Side-chain replacements in a minibinder against 7,8-dihydroneopterin aldolase

The target was a bacterial 7,8-dihydroneopterin aldolase.

Target sequence: MNIYNIIQDKYLDKIIIKGIDIYGFHGVSQAEQELGQRFIIDIEMELLLNKAGKSDQLCDTVNYCEIYNLIKEKGQQKKYSLIEALASDVAESILKGFDRVNKVVVCVKKPHVPIGGVVEYAGVQISRERGV

Starting binder sequence: SSERRAAMRQYIRLGRTIAEILGQLAKADEGERKRILDRSIAQADREGRDDVSDLLHVIPEYTLAEIKEALPRVRREVRKAEAAQ

Backbone model:
Amino acid sequence: MNIYNIIQDKYLDKIIIKGIDIYGFHGVSQAEQELGQRFIIDIEMELLLNKAGKSDQLCDTVNYCEIYNLIKEKGQQKKYSLIEALASDVAESILKGFDRVNKVVVCVKKPHVPIGGVVEYAGVQISRERGV
Amino acid sequence: SSERRAAMRQYIRLGRTIAEILGQLAKADEGERKRILDRSIAQADREGRDDVSDLLHVIPEYTLAEIKEALPRVRREVRKAEAAQ
Repeated sequence: MNIYNIIQDKYLDKIIIKGIDIYGFHGVSQAEQELGQRFIIDIEMELLLNKAGKSDQLCDTVNYCEIYNLIKEKGQQKKYSLIEALASDVAESILKGFDRVNKVVVCVKKPHVPIGGVVEYAGVQISRERGV
Repeated sequence: SSERRAAMRQYIRLGRTIAEILGQLAKADEGERKRILDRSIAQADREGRDDVSDLLHVIPEYTLAEIKEALPRVRREVRKAEAAQ
């Protein structure tokens, strides 16, 4: 991690996937757990993209289709009481499965959250960095 | 855990390799730097060392002054990681 920062200190490249639409049953309330709702998941992954940019080879980057599939699995096939836990599991799974990723930011939004009033969404944003 | 120890050993190995290459680049003239870098990338790719190759692909954007500044910082990180074992 620190060696990567020393070398790429002035160049913070990212892969971005925004607006992943999941229908899921995450939540603490009975209504959320029984009826479900839409969740919107955004991902930013920090990594070194210089090699992939030169080689034009998929094997030199992180395949964002694989990231998308991981997120769909976590968001649709598991249940969490807290979206903090969903976001944390997604972030940790990305770091565990994709060595090139140095840092990931996961945002989970509930645009139809049953909060007792009208809001655009409620959500969490979690950041995780690869440890040494 | 054994996974953490393996990751630390890999990190130290990465840092030692990068420091060695930066050291060679810091002493070389412009033509030699390009040759050293190209050969170092080719070697990393032959060995499947994606971590080394990824970092070396950033270096063409570096000036000589930036290479000379980075070298002692990388060396310090390696020593820090070695001491933490």

All structures and binding effects described here were computed, not measured.

Round 1 made the binder replacements D50Q and E66W. Asp50 in helix 3 had formed a salt bridge with target Arg100, and Glu66 in helix 4 another with target Lys10. Predicted affinity was about unchanged, and the starting design was kept. Gln50 hydrogen-bonded to Arg100, while Trp66 lay against target Ile7. Either the salt bridges mattered little or the new contacts made up for them.

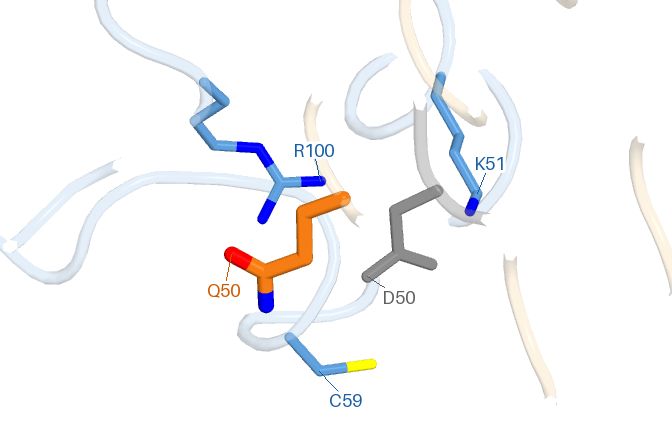
D50Q, with the old side chain in gray, the new one in orange, and target Lys51, Cys59 and Arg100 in blue. Only one of the repeated predictions is pictured each time, with dashes for its possible hydrogen bonds; the description keeps to bonds found in a majority of the models.

Round 2 combined S53D and L55V in helix 3. Ser53 had hydrogen-bonded to target Lys51, and Leu55 had nestled among target Tyr4, Ile7 and Leu48. Computed binding went down sharply. The binder could not be placed reliably, so no new contacts could be read. The shorter valine may have underfilled the hydrophobic patch, though the aspartate could also have been responsible.

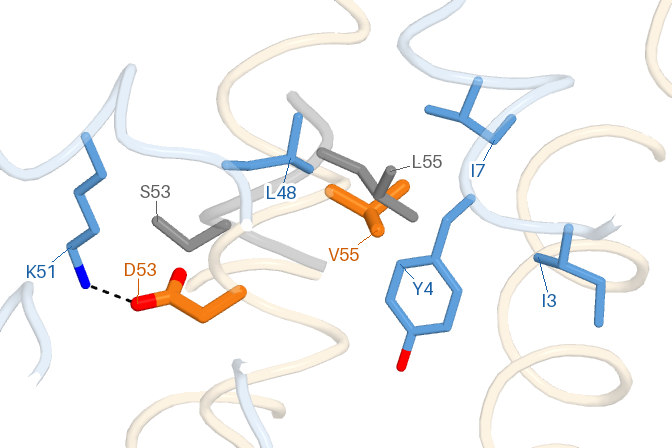
L55V and S53D, with target Ile3, Tyr4, Ile7, Leu48 and Lys51.

Round 3 tried H57D and E61F, also in helix 3. His57 had rested against target Asn50 and Lys51, and Glu61 had hydrogen-bonded to that asparagine. The variant scored below the start. Its position on the target was uncertain, but phenylalanine cannot supply the same hydrogen bond and may have suited this polar spot poorly.

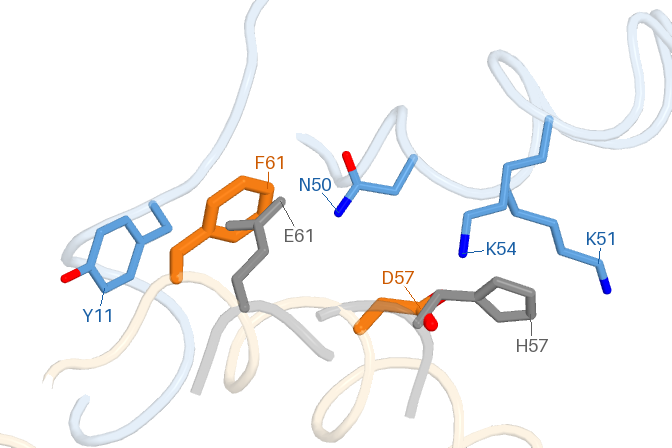
E61F and H57D, with target Tyr11, Asn50, Lys51 and Lys54.

Round 4 introduced Y62T and E77T. Tyr62, in the loop after helix 3, had hydrogen-bonded to the backbone of target Ile6 and Ile7, while Glu77 in helix 4 had touched target Asn2 and Ile3. Predicted affinity decreased. The binder shifted, with Thr62 only grazing Ile7 and Thr77 bonding to the backbone of target Met1. Threonine was probably too short to bridge from the loop to the target backbone.

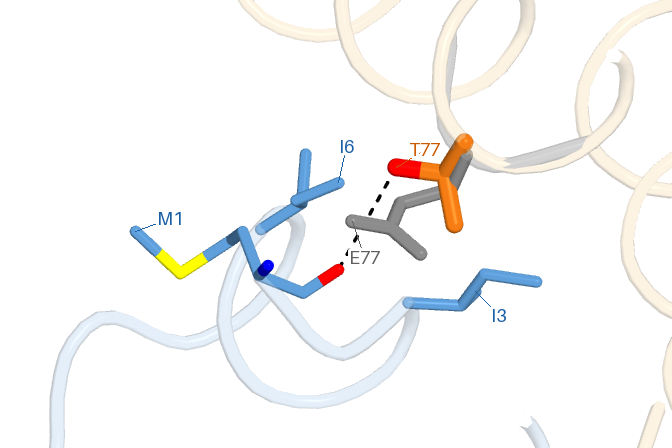
E77T, with target Met1, Ile3 and Ile6 and the old binder laid onto the new pose.

Round 5 paired Y11I with E61M. Tyr11 in helix 1 had contacted target Ile3 and Val132 and hydrogen-bonded to the Ile3 backbone, and Glu61 had bonded to target Asn50. This was a poorer predicted binder than the start. Ile11 touched target Met1 instead, and Met61 made only faint contact. Neither new side chain replaced the lost hydrogen bonds, a plausible cause.

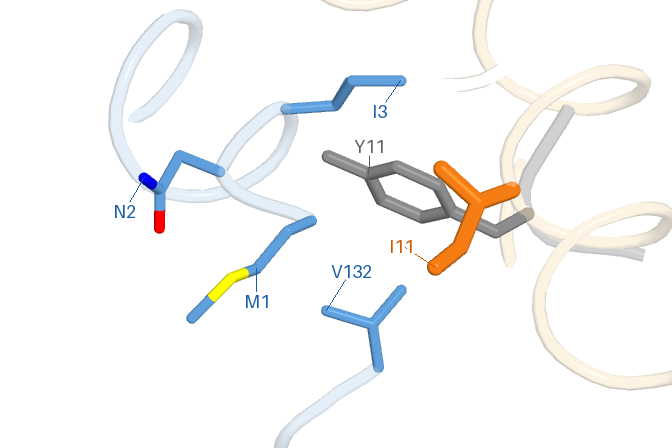
Y11I, with target Met1, Asn2, Ile3 and Val132.

Round 6 tested L22F with S53D. Leu22 in helix 1 had brushed target Ile7, and Ser53 had bonded to target Lys51. The variant scored far below the start, and no dependable arrangement of the complex emerged. Aspartate beside lysine looks attractive, yet both variants carrying S53D fared alike. The site may favor a small neutral residue, although S53D was never tested alone.

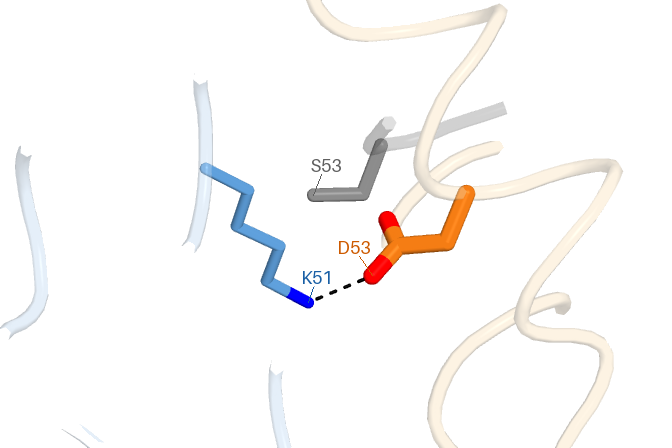
S53D, with target Lys51.

Round 7 brought in A7Q and Y62K. Ala7 in helix 1 had made no lasting contact, while Tyr62 had lain against target Ile7 and bonded to the backbone there. Predicted affinity increased greatly, and this became the best design so far, with both replacements carried forward. Gln7 hydrogen-bonded to the backbone of target Glu92, and Lys62 to that of target Ile7 and Gln8. Binder Met8 also gained a contact with target Gly131. Long, flexible donors can reach exposed backbone carbonyls, which may explain the gain, but the credit could not be divided.

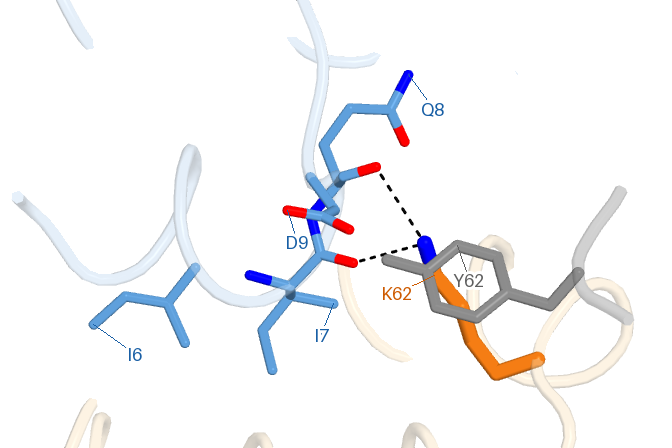
Y62K, with target Ile6, Ile7, Gln8 and Asp9.

Round 8 applied M8E and D54E to this design. Met8 in helix 1 had covered target Gly131, and Asp54 in helix 3 had formed a salt bridge with target Arg100. Computed binding went down steeply. The binder moved, Glu8 found no stable partner, and Glu54 bonded to target Gln8 instead. Keeping the charge did not keep the salt bridge, perhaps because side-chain length also mattered.

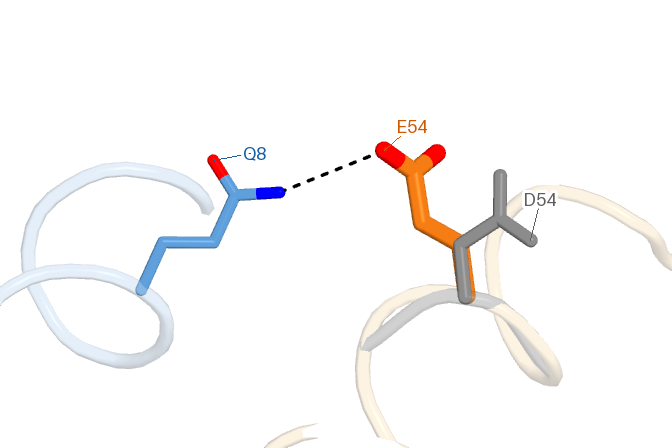
D54E, with target Gln8 and the old binder laid onto the new pose.

Round 9 made R4V and K62Y. Arg4 in helix 1 had hydrogen-bonded to the backbone of target Val132, and Lys62 to that of target Ile7 and Gln8. The result scored far below the best design so far. Val4 had no lasting contact, and Tyr62 resumed its original interactions. Gln7 was still present, which hints that Lys62 mattered in round 7, but the loss of Arg4 clouds that inference.

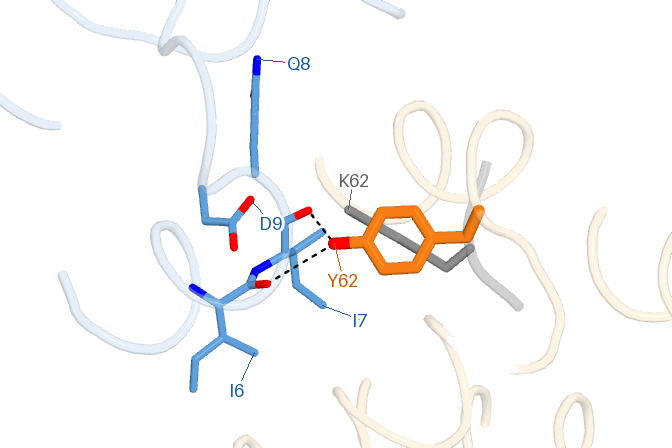
K62Y, with target Ile6, Ile7, Gln8 and Asp9.

Round 10 combined D54M and R73F. Asp54 had paired with target Arg100, and Arg73 in helix 4 had leaned on target Ile6. The replacements were expected to reduce affinity greatly. Without a reliable placement, contacts could not explain this, although removing the charge facing Arg100 was a reasonable suspect.

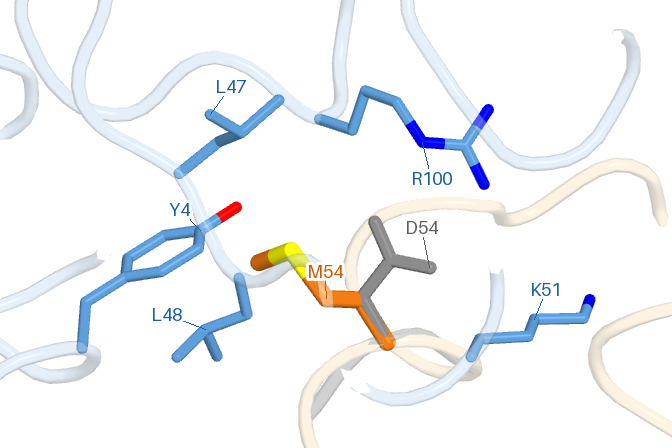
D54M, laid onto the earlier design's pose, with target Tyr4, Leu47, Leu48, Lys51 and Arg100.

Round 11 tried V58I and A70I. Val58 in helix 3 had sat against target Ile7, Gln8 and Leu48, while Ala70 in helix 4 had skimmed target Ile6 and Ile7. Computed binding stayed about level, and neither replacement was kept. Ile58 retained its neighbors and added target Asn50, and Ile70 reached Ile7. Binder Ile18 lost its contact with Ile7, so the extra bulk may only have redistributed the packing.

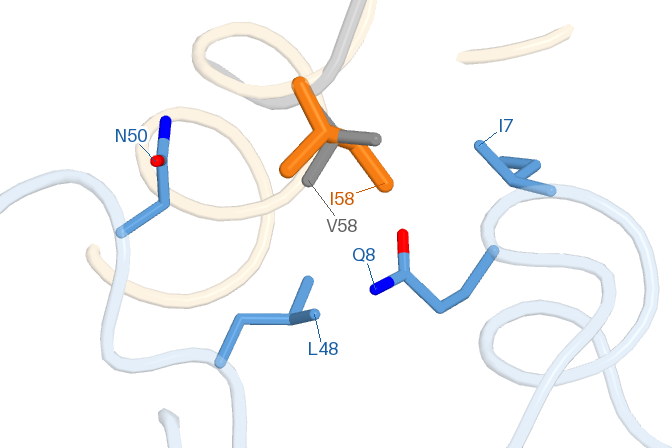
V58I, with target Ile7, Gln8, Leu48 and Asn50.

Round 12 introduced E3Q and V58Q. Glu3 in helix 1 had formed a salt bridge with target Lys96 near the like-charged target Glu92, and Val58 had contacted target Ile7, Gln8 and Leu48. This was a much poorer predicted binder. Gln3 touched Glu92 and Lys96 without the salt bridge, and Gln58 kept only Leu48. Since isoleucine had been tolerated at position 58, a polar amide probably suited this hydrophobic patch badly.

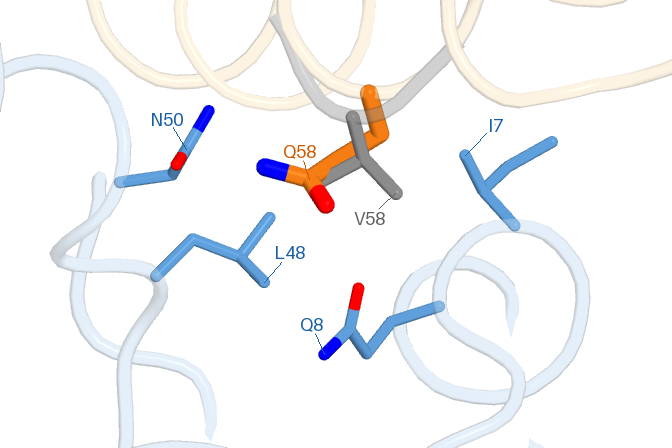
V58Q, with target Ile7, Gln8, Leu48 and Asn50.

Round 13 tested D50F and P60A in helix 3. Asp50 had paired with target Arg100, whereas Pro60 had no regular target partner. Computed binding went up, and both replacements were carried forward in the new best design so far. Phe50 lay against target Asp99 and Arg100, and its backbone hydrogen-bonded to Asp99. Ala60 stayed out of contact, but neighboring Ile59 and Lys62 now touched target Ile7, and Glu61 formed a salt bridge with target Lys54. The ring may have offered arginine a broad surface, alanine may have steadied the helix, or both.

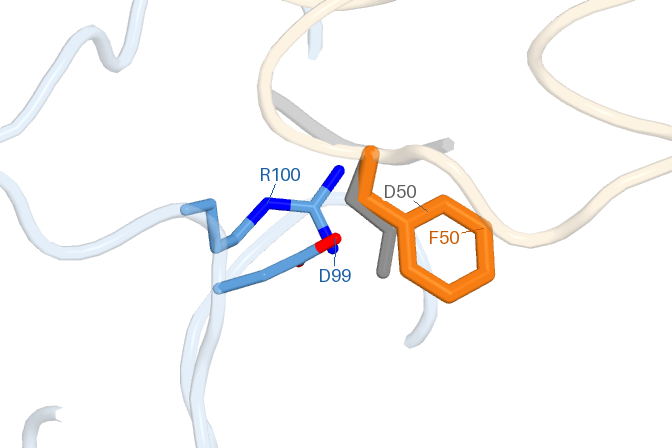
D50F, with target Asp99 and Arg100.

Round 14 made Y11Q and F50D. Tyr11 had spanned target Asn2, Ile3, Arg130 and Gly131, and Phe50 had covered target Asp99 and Arg100. Predicted affinity decreased sharply. Gln11 merely brushed target Tyr4 and Arg130, while Asp50 regained its salt bridge. The drop seemed larger than undoing round 13 would explain, pointing to the loss of a ring that touched both ends of the target chain.

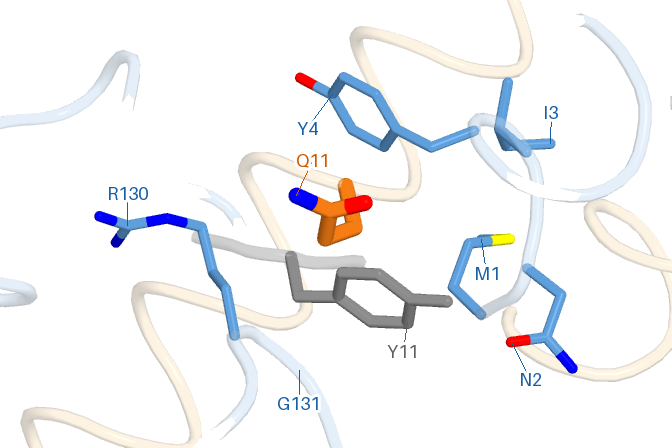
Y11Q, with target Met1, Asn2, Ile3, Tyr4, Arg130 and Gly131.

Round 15 paired E3D with E77I. Glu3 had rested on target Lys96, and Glu77 on target Asn2 and Ile6. The variant scored below the best design so far. Asp3 hardly reached Lys96, and Ile77 kept Ile6 but exchanged Asn2 for target Met1. The shorter acid or the loss of a polar neighbor for Asn2 may have been the cost.

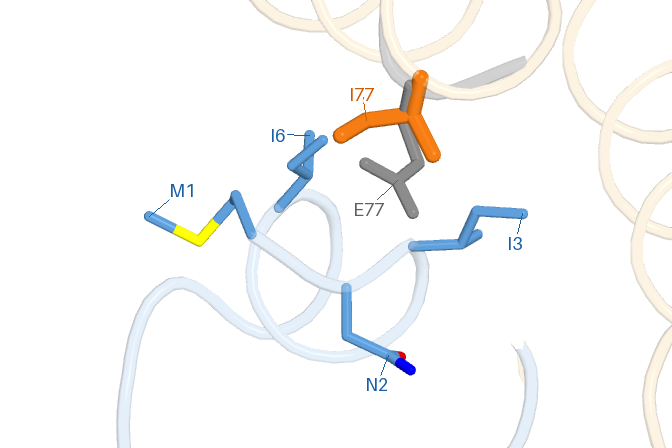
E77I, with target Met1, Asn2, Ile3 and Ile6.

Round 16 combined M8S and K62V. Met8 had touched target Gly131, and Lys62 had lain along target Ile7 and bonded to its backbone. Computed binding went far down. Ser8 made no persistent contact, and Val62 scarcely met Ile7. Both side chains probably lacked reach, and valine's also lacks a hydrogen-bond donor.

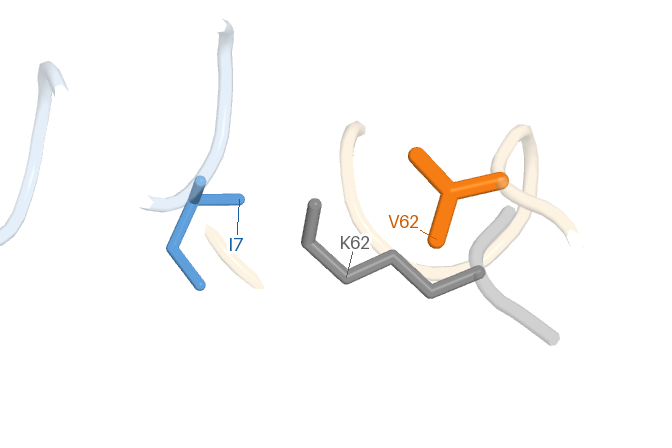
K62V, with target Ile7.

Round 17 tried Q10H and Y11T in helix 1. Gln10 had lightly contacted target Asp99 and Arg130, and Tyr11 had bridged the target's two ends, bonding to the Ile3 backbone. The pair gave a far poorer predicted binder. His10 settled against Arg130, and Thr11 touched target Met1 and bonded to the backbone of target Gly131. These contacts apparently could not substitute for the large ring, consistent with the isoleucine and glutamine variants.

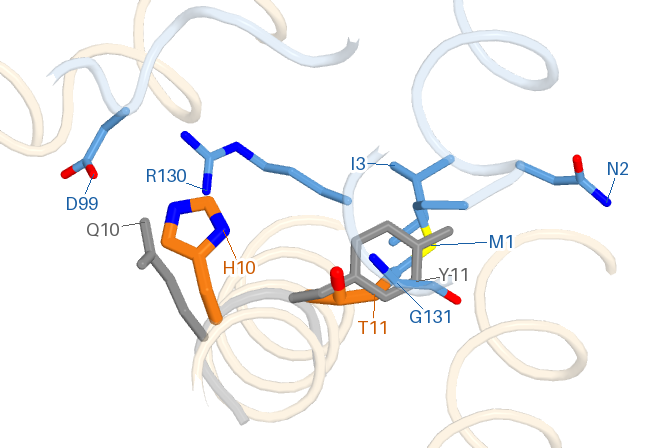
Y11T and Q10H, with target Met1, Asn2, Ile3, Asp99, Arg130 and Gly131.

Round 18 introduced D45Y and L55Y. Asp45 in helix 2 had formed a salt bridge with target Lys51, and Leu55 had fitted among target Tyr4, Ile7 and Leu48. A large decrease in predicted affinity followed. Tyr45 made only glancing contacts, and binder Ser53 lost its bond to Lys51. Tyr55 left Tyr4 and bonded to the backbone of target Ile3. Stripping Lys51 of partners or crowding the hydrophobic patch could each have been responsible.

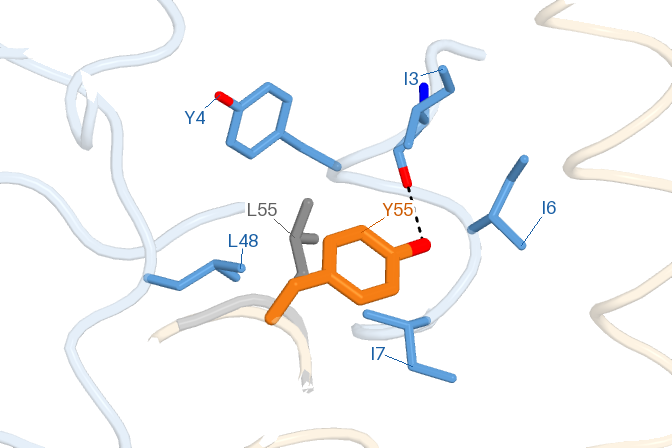
L55Y, with target Ile3, Tyr4, Ile6, Ile7 and Leu48.

Round 19 tested Q7W and E77Q. Gln7 by then only grazed target Glu92, Leu95 and Lys96, and Glu77 touched target Asn2 and Ile6. The variant scored far below the best design so far. Trp7 pressed against target Glu92, Leu95 and Arg128, and Gln77 added a bond to the backbone of target Met1. These gains did not explain the outcome. The bulky ring may have disturbed the fit elsewhere, since binder Ile18 left target Ile7 and Phe50 lost its bond to target Asp99.

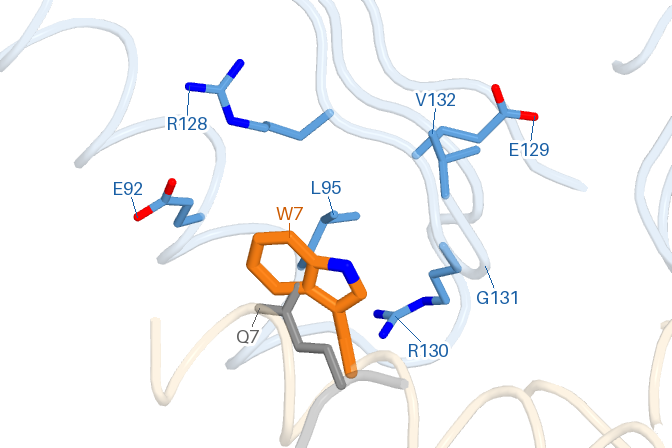
Q7W, with target Glu92, Leu95 and Arg128 through Val132.

The best design overall came from round 13. It carried A7Q, D50F, P60A and Y62K and was a far better predicted binder than the start, with a confidently modelled interface.

Final binder sequence: SSERRAQMRQYIRLGRTIAEILGQLAKADEGERKRILDRSIAQADREGRFDVSDLLHVIAEKTLAEIKEALPRVRREVRKAEAAQ

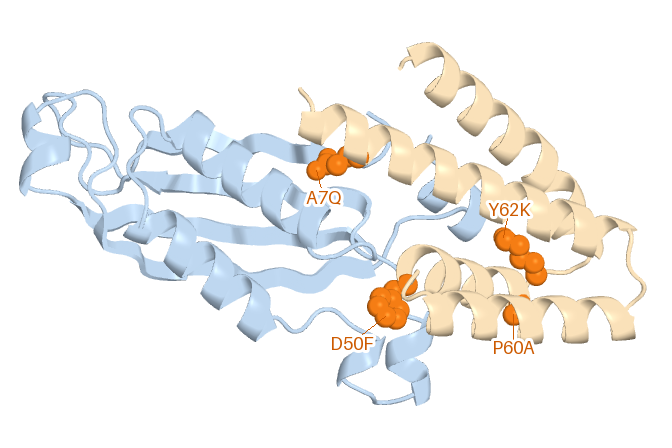
The whole final complex, with the target in pale blue, the binder in pale orange and the side chains that differ from the start as orange spheres.

The predictions favored a binder that covered the hydrophobic patch of target Tyr4, Ile7 and Leu48 with aliphatic side chains: Leu14, Ile18, Leu55, Ile59 and valine or isoleucine at position 58. They favored the binder's Tyr11 ring between the target's two ends, Met8 beside target Gly131, and a long donor, lysine, at position 62 for the target backbone at Ile7. Around this core, they preferred binder Phe50 and Asp54 against target Arg100, binder Asp45 and Ser53 against target Lys51, and Ala60 within helix 3.

The predictions disfavored smaller residues at binder positions 8 and 11, short branched ones at 62, aspartate at 53, glutamate or methionine at 54, valine or tyrosine at 55, a polar amide at 58 and tryptophan at 7. Because every round changed two residues, each preference remains an inference, firmest where several variants agreed, as at positions 11 and 62.